A loop phenylalanine marks one edge of this site on a DhaL domain-containing protein. From there the surface runs across small polar residues to hydrophobic helical faces and an aspartate. The binder is a nanobody, and both chains are numbered sequentially, without an antibody scheme. Every structure and binding effect here is computed, not measured.

Target: MNLNLENLKKMFSAATAEISARENELSALDAVCGDGDHGSAVKGAMRAANDAVSKASNLKDAFFDAGFAAMSHSNGSTSTLFGSFFMGISDGIKAGAQELGGEELETAFESGLSSLRSNTKADVGDKTLMDALVPAVAAMRGSKSVESAFSAAAEAAEKGAKSTECLAAKFGRAKNLGEKSVGSLDAGAVSISIIFREFEKALKE

Starting nanobody: QLQLVESGGGLVQAGGSMRLSCAASRNIVNIETGWHRQAPGKQRELVAKILSKYTLIADSVKGRFTISRDNTKNTVYLQMNSLKVEDTAVYYCAALDLDDDEQYWGQGTQVTVSS

In silico complex, binder last:
Amino acid sequence: MNLNLENLKKMFSAATAEISARENELSALDAVCGDGDHGSAVKGAMRAANDAVSKASNLKDAFFDAGFAAMSHSNGSTSTLFGSFFMGISDGIKAGAQELGGEELETAFESGLSSLRSNTKADVGDKTLMDALVPAVAAMRGSKSVESAFSAAAEAAEKGAKSTECLAAKFGRAKNLGEKSVGSLDAGAVSISIIFREFEKALKE
Amino acid sequence: QLQLVESGGGLVQAGGSMRLSCAASRNIVNIETGWHRQAPGKQRELVAKILSKYTLIADSVKGRFTISRDNTKNTVYLQMNSLKVEDTAVYYCAALDLDDDEQYWGQGTQVTVSS
């Protein structure tokens, strides 16, 4: 199957619902090394994004409006990074596209990652959302279908999020803890893994 | 560790134009920058922000306000055209360093639009 506007709306609705349901879990992860507000931040960003997608008329505008809405929602790093990612995905979508195949999907998500890389120095190994997002986008490469791309991305995101447990934070508020940040999962990486898994699950419905 | 200094505010008649400037104390190439405003009795609200090539303009000022920046001068601008009395507010420059997760604010500059 190809990604179209109808299944994109289901994807954002499912991801937003699961992020909302796990708000307290995500904030508890964040509280170990940070402010304890990641759950509420990502919930707000995803609700704003989902509302924008529900009103969109095409794929390119859906991603742009999702990113715009997430970025407008609050003035925190979570809102801005998620916003930049979604708007970058839109930049990788051909104007007028009614659907994305596997190659077009890969191009779009790589464009989203490229947008994030322009706004942060964090990379794999630094205990941030990038530890889940980079491997997730990389796993989409060469997939035979949109469904297999999201399945591979979800698996890679989950492994990436798990890998943060052994990492010392190099960025954000947690960097001040140094080695004391080892032993917990990065909340941002976990939230990315949830979103990709829910995107994959929504496509199978 | 990032200081922001606004300038350019003042009194202007409705229908007029004004440009606000915000000088940053260091390089802002990879930093989200923007403008917020707070009218009397209201909450501070986003007016515009810029990150990399993406600009965001609040619906209430879309078509009238433009944000830009000059990275060589570490300066962010808000061009305000077709000003209305409801644009009267204190305008704050803001910056967010995504790698530090730190939000920085200027002291604010008053914009008063008279009828």

Each variant is built on and compared with the reference, the best design so far.

## Variant 1

Y54→L and I57→Y alter CDR2, where Y54 lies against target M87 and hydrogen-bonds to D91, and I57 grazes target F68. Predicted affinity is much lower. L54 keeps only the M87 contact, Y57 finds no steady partner, and binder K53 loses its salt bridge to D91. Abandoning that aspartate probably contributes.

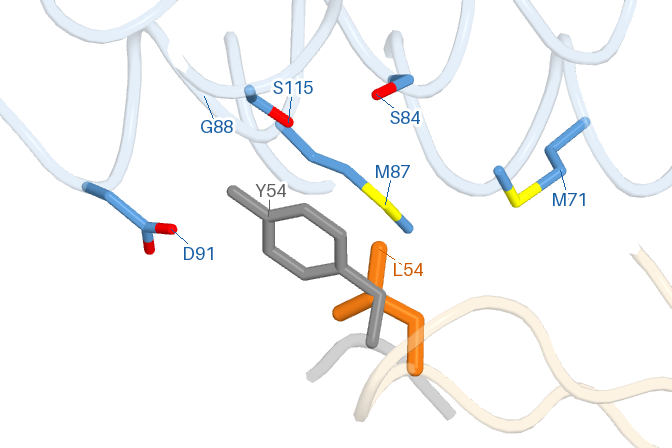
Y54→L near target M87 and D91, with the old side chain gray, the new orange and target residues blue. Here and below, any dashes link polar atoms that lie close in one sampled model; some don't hold up in repeat predictions, and the text doesn't count them.

## Variant 2

Y54→R replaces the same tyrosine, while L98→I changes a CDR3 leucine touching target S77, T80, L81 and N119. A predicted gain makes this the reference. R54 keeps M87 and takes over the D91 salt bridge from binder K53. I98 rests on T80 and L81, and its backbone bonds to S77, as does binder D101 through an added hydrogen bond. CDR3 may be better seated, though neither change is isolated.

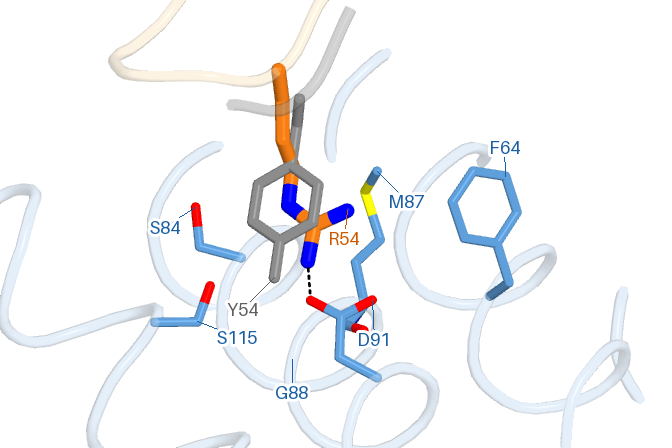
Y54→R beside target M87 and D91.

## Variant 3

S52→N changes a hydrogen-bond partner of target N119, and L96→Y a leucine covering target N75 and G76. The predicted loss is large. N52 adds a bond to target S118 and Y96 bonds to the target's S77 backbone, but binder I98 and D101 lose their S77 hydrogen bonds. The ring may crowd them out.

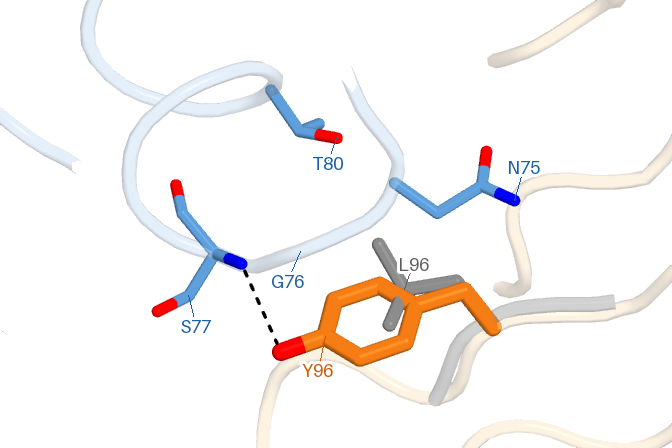
L96→Y near target N75, G76 and S77.

## Variant 4

L51→H, R54→I and D99→V come together. L51 touches target N119, R54 pairs with D91, and D99 lies against target F171 while hydrogen-bonding to T120 and the K121 and G172 backbones. Predicted affinity is far lower. No reliable pose emerges, so it is only an inference that the lost charged side chains matter.

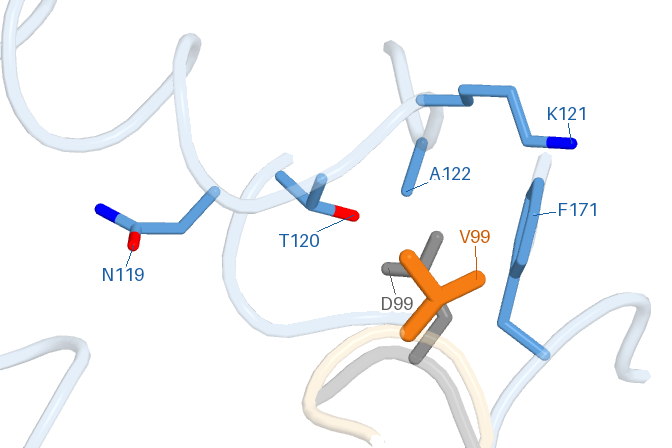
D99→V among target T120, K121 and F171.

## Variant 5

R54→Y restores tyrosine beside target M87 and D91, and Q103→L replaces a glutamine bonded to the target's N75 backbone. Predicted affinity is about unchanged, and the reference stays. L103 still touches N75, Y54 bonds to target G88 and D91, and binder K53 regains its salt bridge, plausibly compensating for the arginine.

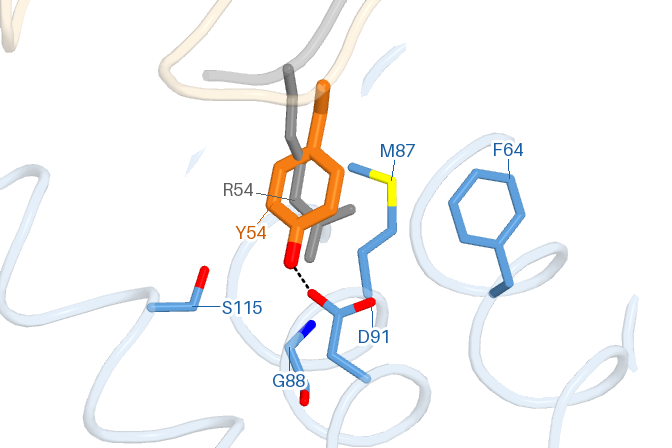
R54→Y near target M87, G88 and D91.

## Variant 6

K49→P removes a lysine bonded to the target's M71 and S74 backbones, and R54→S shortens the partner of target D91. A large predicted loss follows. P49 touches target F68 and M71 but cannot donate hydrogen bonds, S54 makes no lasting contact, and binder E32 leaves target T80. The new packing apparently cannot replace these polar links.

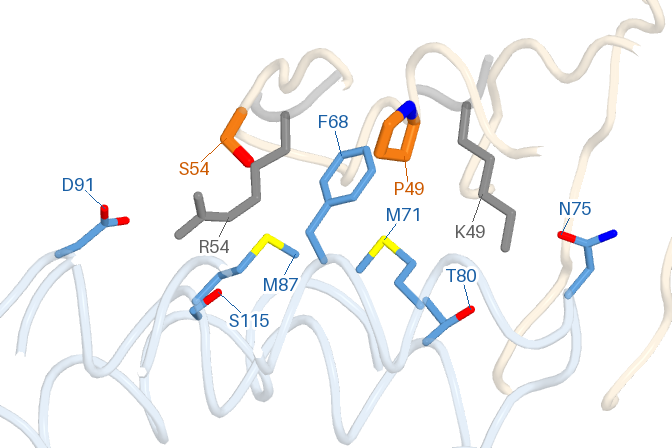
K49→P and R54→S with target M71, T80 and D91.

## Variant 7

L96→G strips the side chain from over target N75 and G76, while D99→W replaces the aspartate bonded to target T120 and K121. Predicted affinity falls sharply. There is no dependable pose to read, but tryptophan may be too bulky here, and glycine may loosen CDR3.

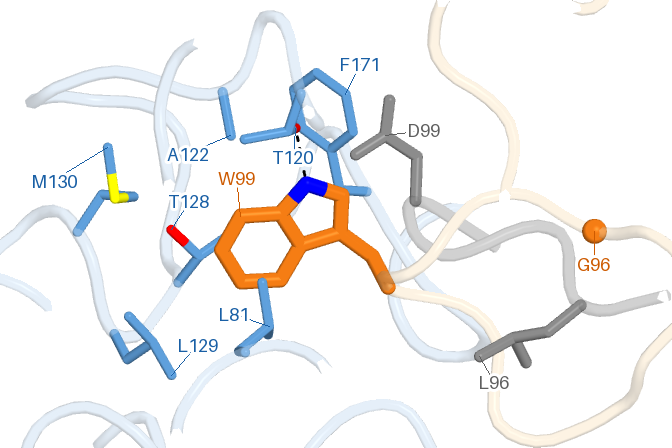
D99→W and L96→G with target L81, T120 and F171.

## Variant 8

R54→H alters the contact with target M87 and D91, and I98→R the one with target T80 and L81. The result is much lower predicted affinity. H54 hydrogen-bonds to D91 without a salt bridge, and R98 bonds to target N119 but leaves L81. A charge probably suits this partly hydrophobic spot poorly.

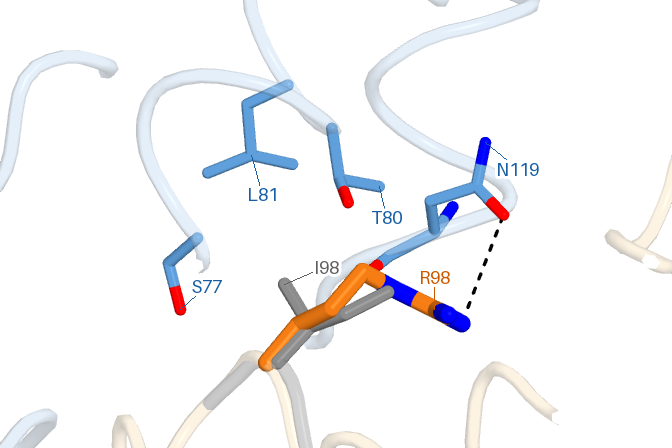
I98→R near target T80, L81 and N119.

## Variant 9

L51→T and L96→G shrink two leucines, the first on target N119, the second on target N75 and G76. Predicted affinity is lower. T51 only brushes the surface, G96 has no steady contact, and binder I98 and D101 each lose a bond to target S77. The leucines may help position their neighbors.

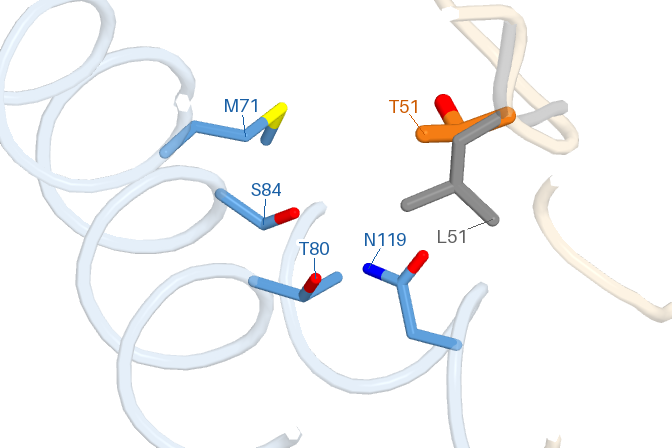
L51→T near target M71 and N119.

## Variant 10

T33→A changes a CDR1 residue with no steady target contact, and Q103→L revisits the glutamine on target N75. Predicted affinity is higher, and both changes carry forward. L103 touches N75 without a hydrogen bond, while binder H36 gains one to it. A33 stays off the target, so any contribution from it is presumably indirect.

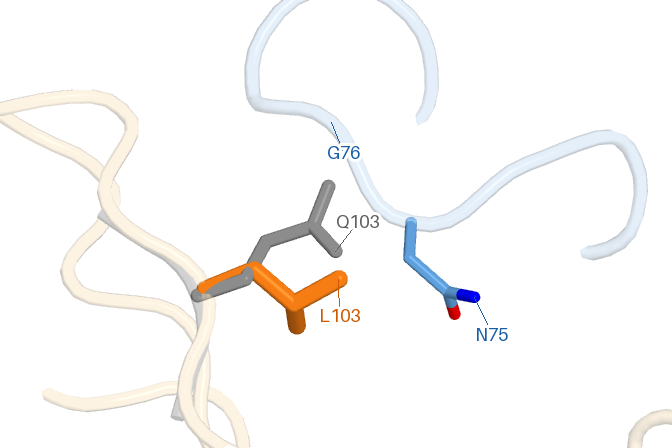
Q103→L beside target N75 and G76.

## Variant 11

R54→G, D97→G and L103→D replace residues that respectively pair with target D91, skim S77 and touch N75. They bring a large predicted loss. The model settles on no clear pose; a missing salt bridge and two flexible glycines are possible causes.

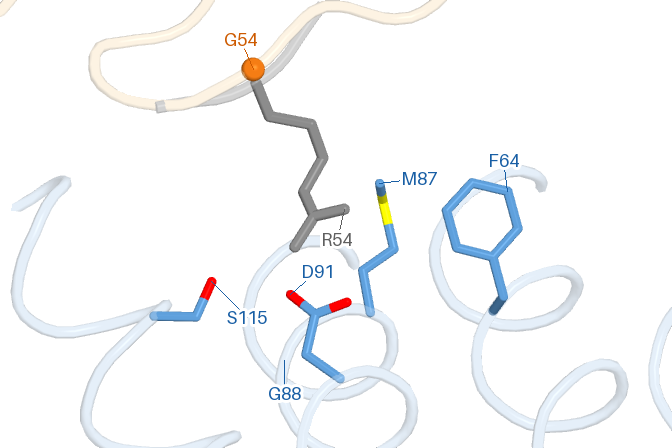
R54→G near target M87 and D91.

## Variant 12

R54→Y and D100→E change the salt-bridge partners of target D91 and K175. Predicted affinity holds roughly level, and neither change is kept. E100 still pairs with K175, while Y54 and binder K53 engage D91, which suggests both target charges remain satisfied.

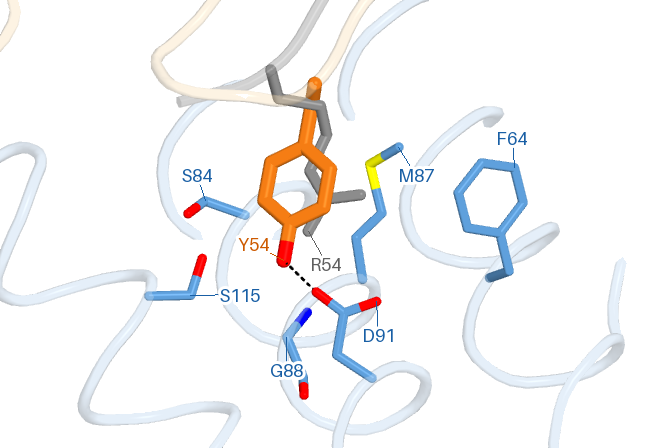
R54→Y alongside target M87, G88 and D91.

## Variant 13

L51→I, I98→L and D100→S act on contacts with target M71 and T80, T80 and L81, and K175, respectively. Predicted affinity drops steeply. I51 keeps M71, but L98 loses L81 and its backbone bond to target S77, and S100 forms no salt bridge. Both CDR3 changes could be responsible.

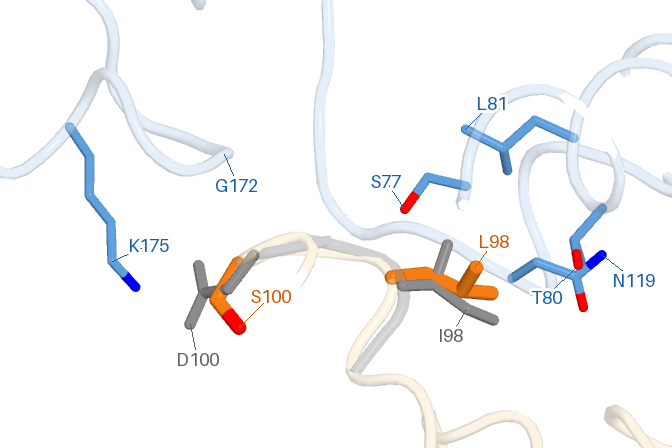
I98→L and D100→S with target S77, L81 and K175.

## Variant 14

E32→N, R54→N and D100→Q neutralize the partners of target T80, D91 and K175. This gives a predicted loss. Both asparagines scarcely reach the target, and Q100 holds K175 by a hydrogen bond alone, so length and charge may both count.

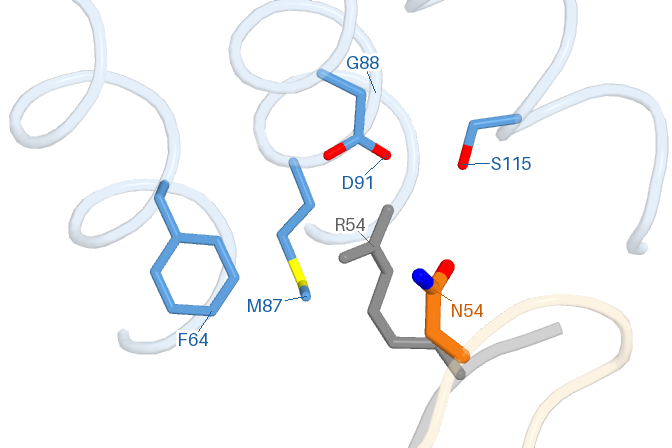
R54→N near target M87, D91 and S115.

## Variant 15

N30→W enlarges a residue grazing target K121, and L96→S trims the leucine on target N75 and G76. Predicted affinity comes out lower. W30 spreads over target N119, T120 and K121, but S96 hardly meets G76, and binder D101 loosens from target S77. Added surface at the rim seems not to offset this.

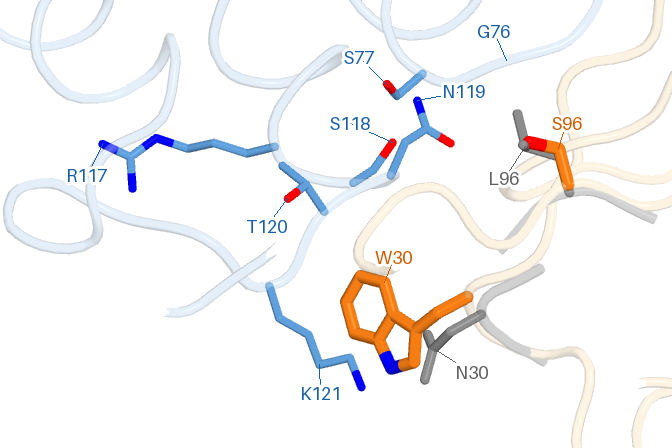
N30→W and L96→S with target G76, N119 and K121.

## Variant 16

I31→M and E102→D change residues without steady target contacts, while D100→E lengthens the partner of target K175. The outcome is a predicted gain and a new reference. E100 keeps the salt bridge and adds a bond to the target's G172 backbone, D102 brushes target R173, and M31 stays clear. Binder S52 also bonds to target S118. The longer reach may help, although E100 lacks that G172 bond in variant 12.

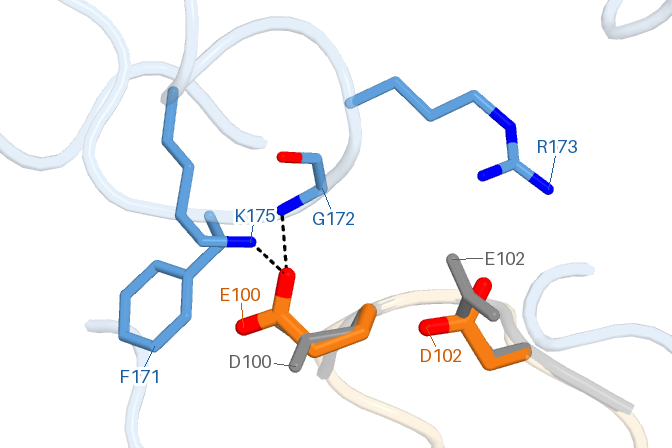
D100→E and E102→D near target G172, R173 and K175.

## Variant 17

L96→Q, I98→S and D99→T rework the stretch covering target G76, T80, L81 and T120. Predicted affinity declines. Q96 bonds to G76 and T80, but S98 gives up T80, T99 loses the backbone bond to target G172, and binder E32 and K49 lose hydrogen bonds. Polar groups appear a poor exchange for the aliphatic packing.

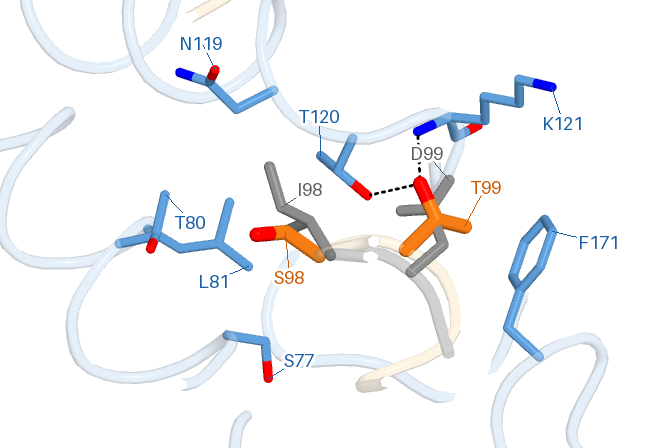
D99→T and I98→S with target L81, T120 and F171.

## What the target wants

The best design is variant 16, with far higher predicted affinity than the start. It carries I31→M, T33→A, Y54→R, L98→I, D100→E, E102→D and Q103→L.

Final nanobody: QLQLVESGGGLVQAGGSMRLSCAASRNIVNMEAGWHRQAPGKQRELVAKILSKRTLIADSVKGRFTISRDNTKNTVYLQMNSLKVEDTAVYYCAALDIDEDDLYWGQGTQVTVSS

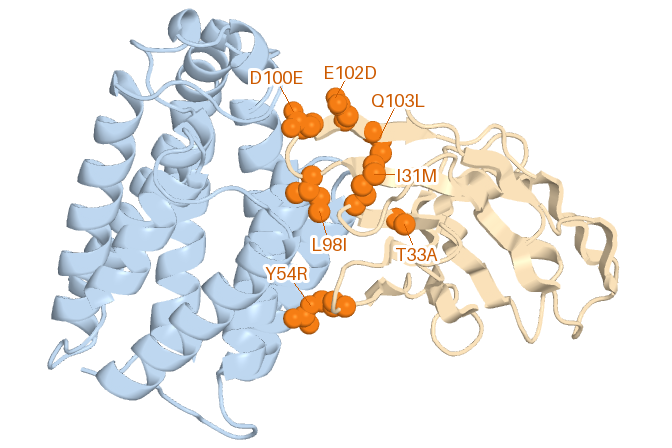
The final complex, with the target pale blue, the binder pale orange and side chains that differ from the start as orange spheres.

The predictions favor a CDR3 that is aliphatic and then acidic. Binder L96 covers target G76, and I98 lies on target T80 and L81. Binder D99 bonds to target T120 beside F171, E100 pairs with target K175, and D101 holds target S77. Binder H36 and L103 meet target N75, and binder E32 bonds to target T80.

In CDR2, they favor K49 donating hydrogen bonds to the target backbone, leucines at 51 and 56 against target M71, and arginine or tyrosine at 54 to span target M87 and D91.

Because changes always come in groups, single-position preferences remain inferences. Still, the predictions argue against shortening binder 54, replacing L96 or D99, making 98 polar or neutralizing 100. New contacts repeatedly fail to pay when they come with lost hydrogen bonds to target S77.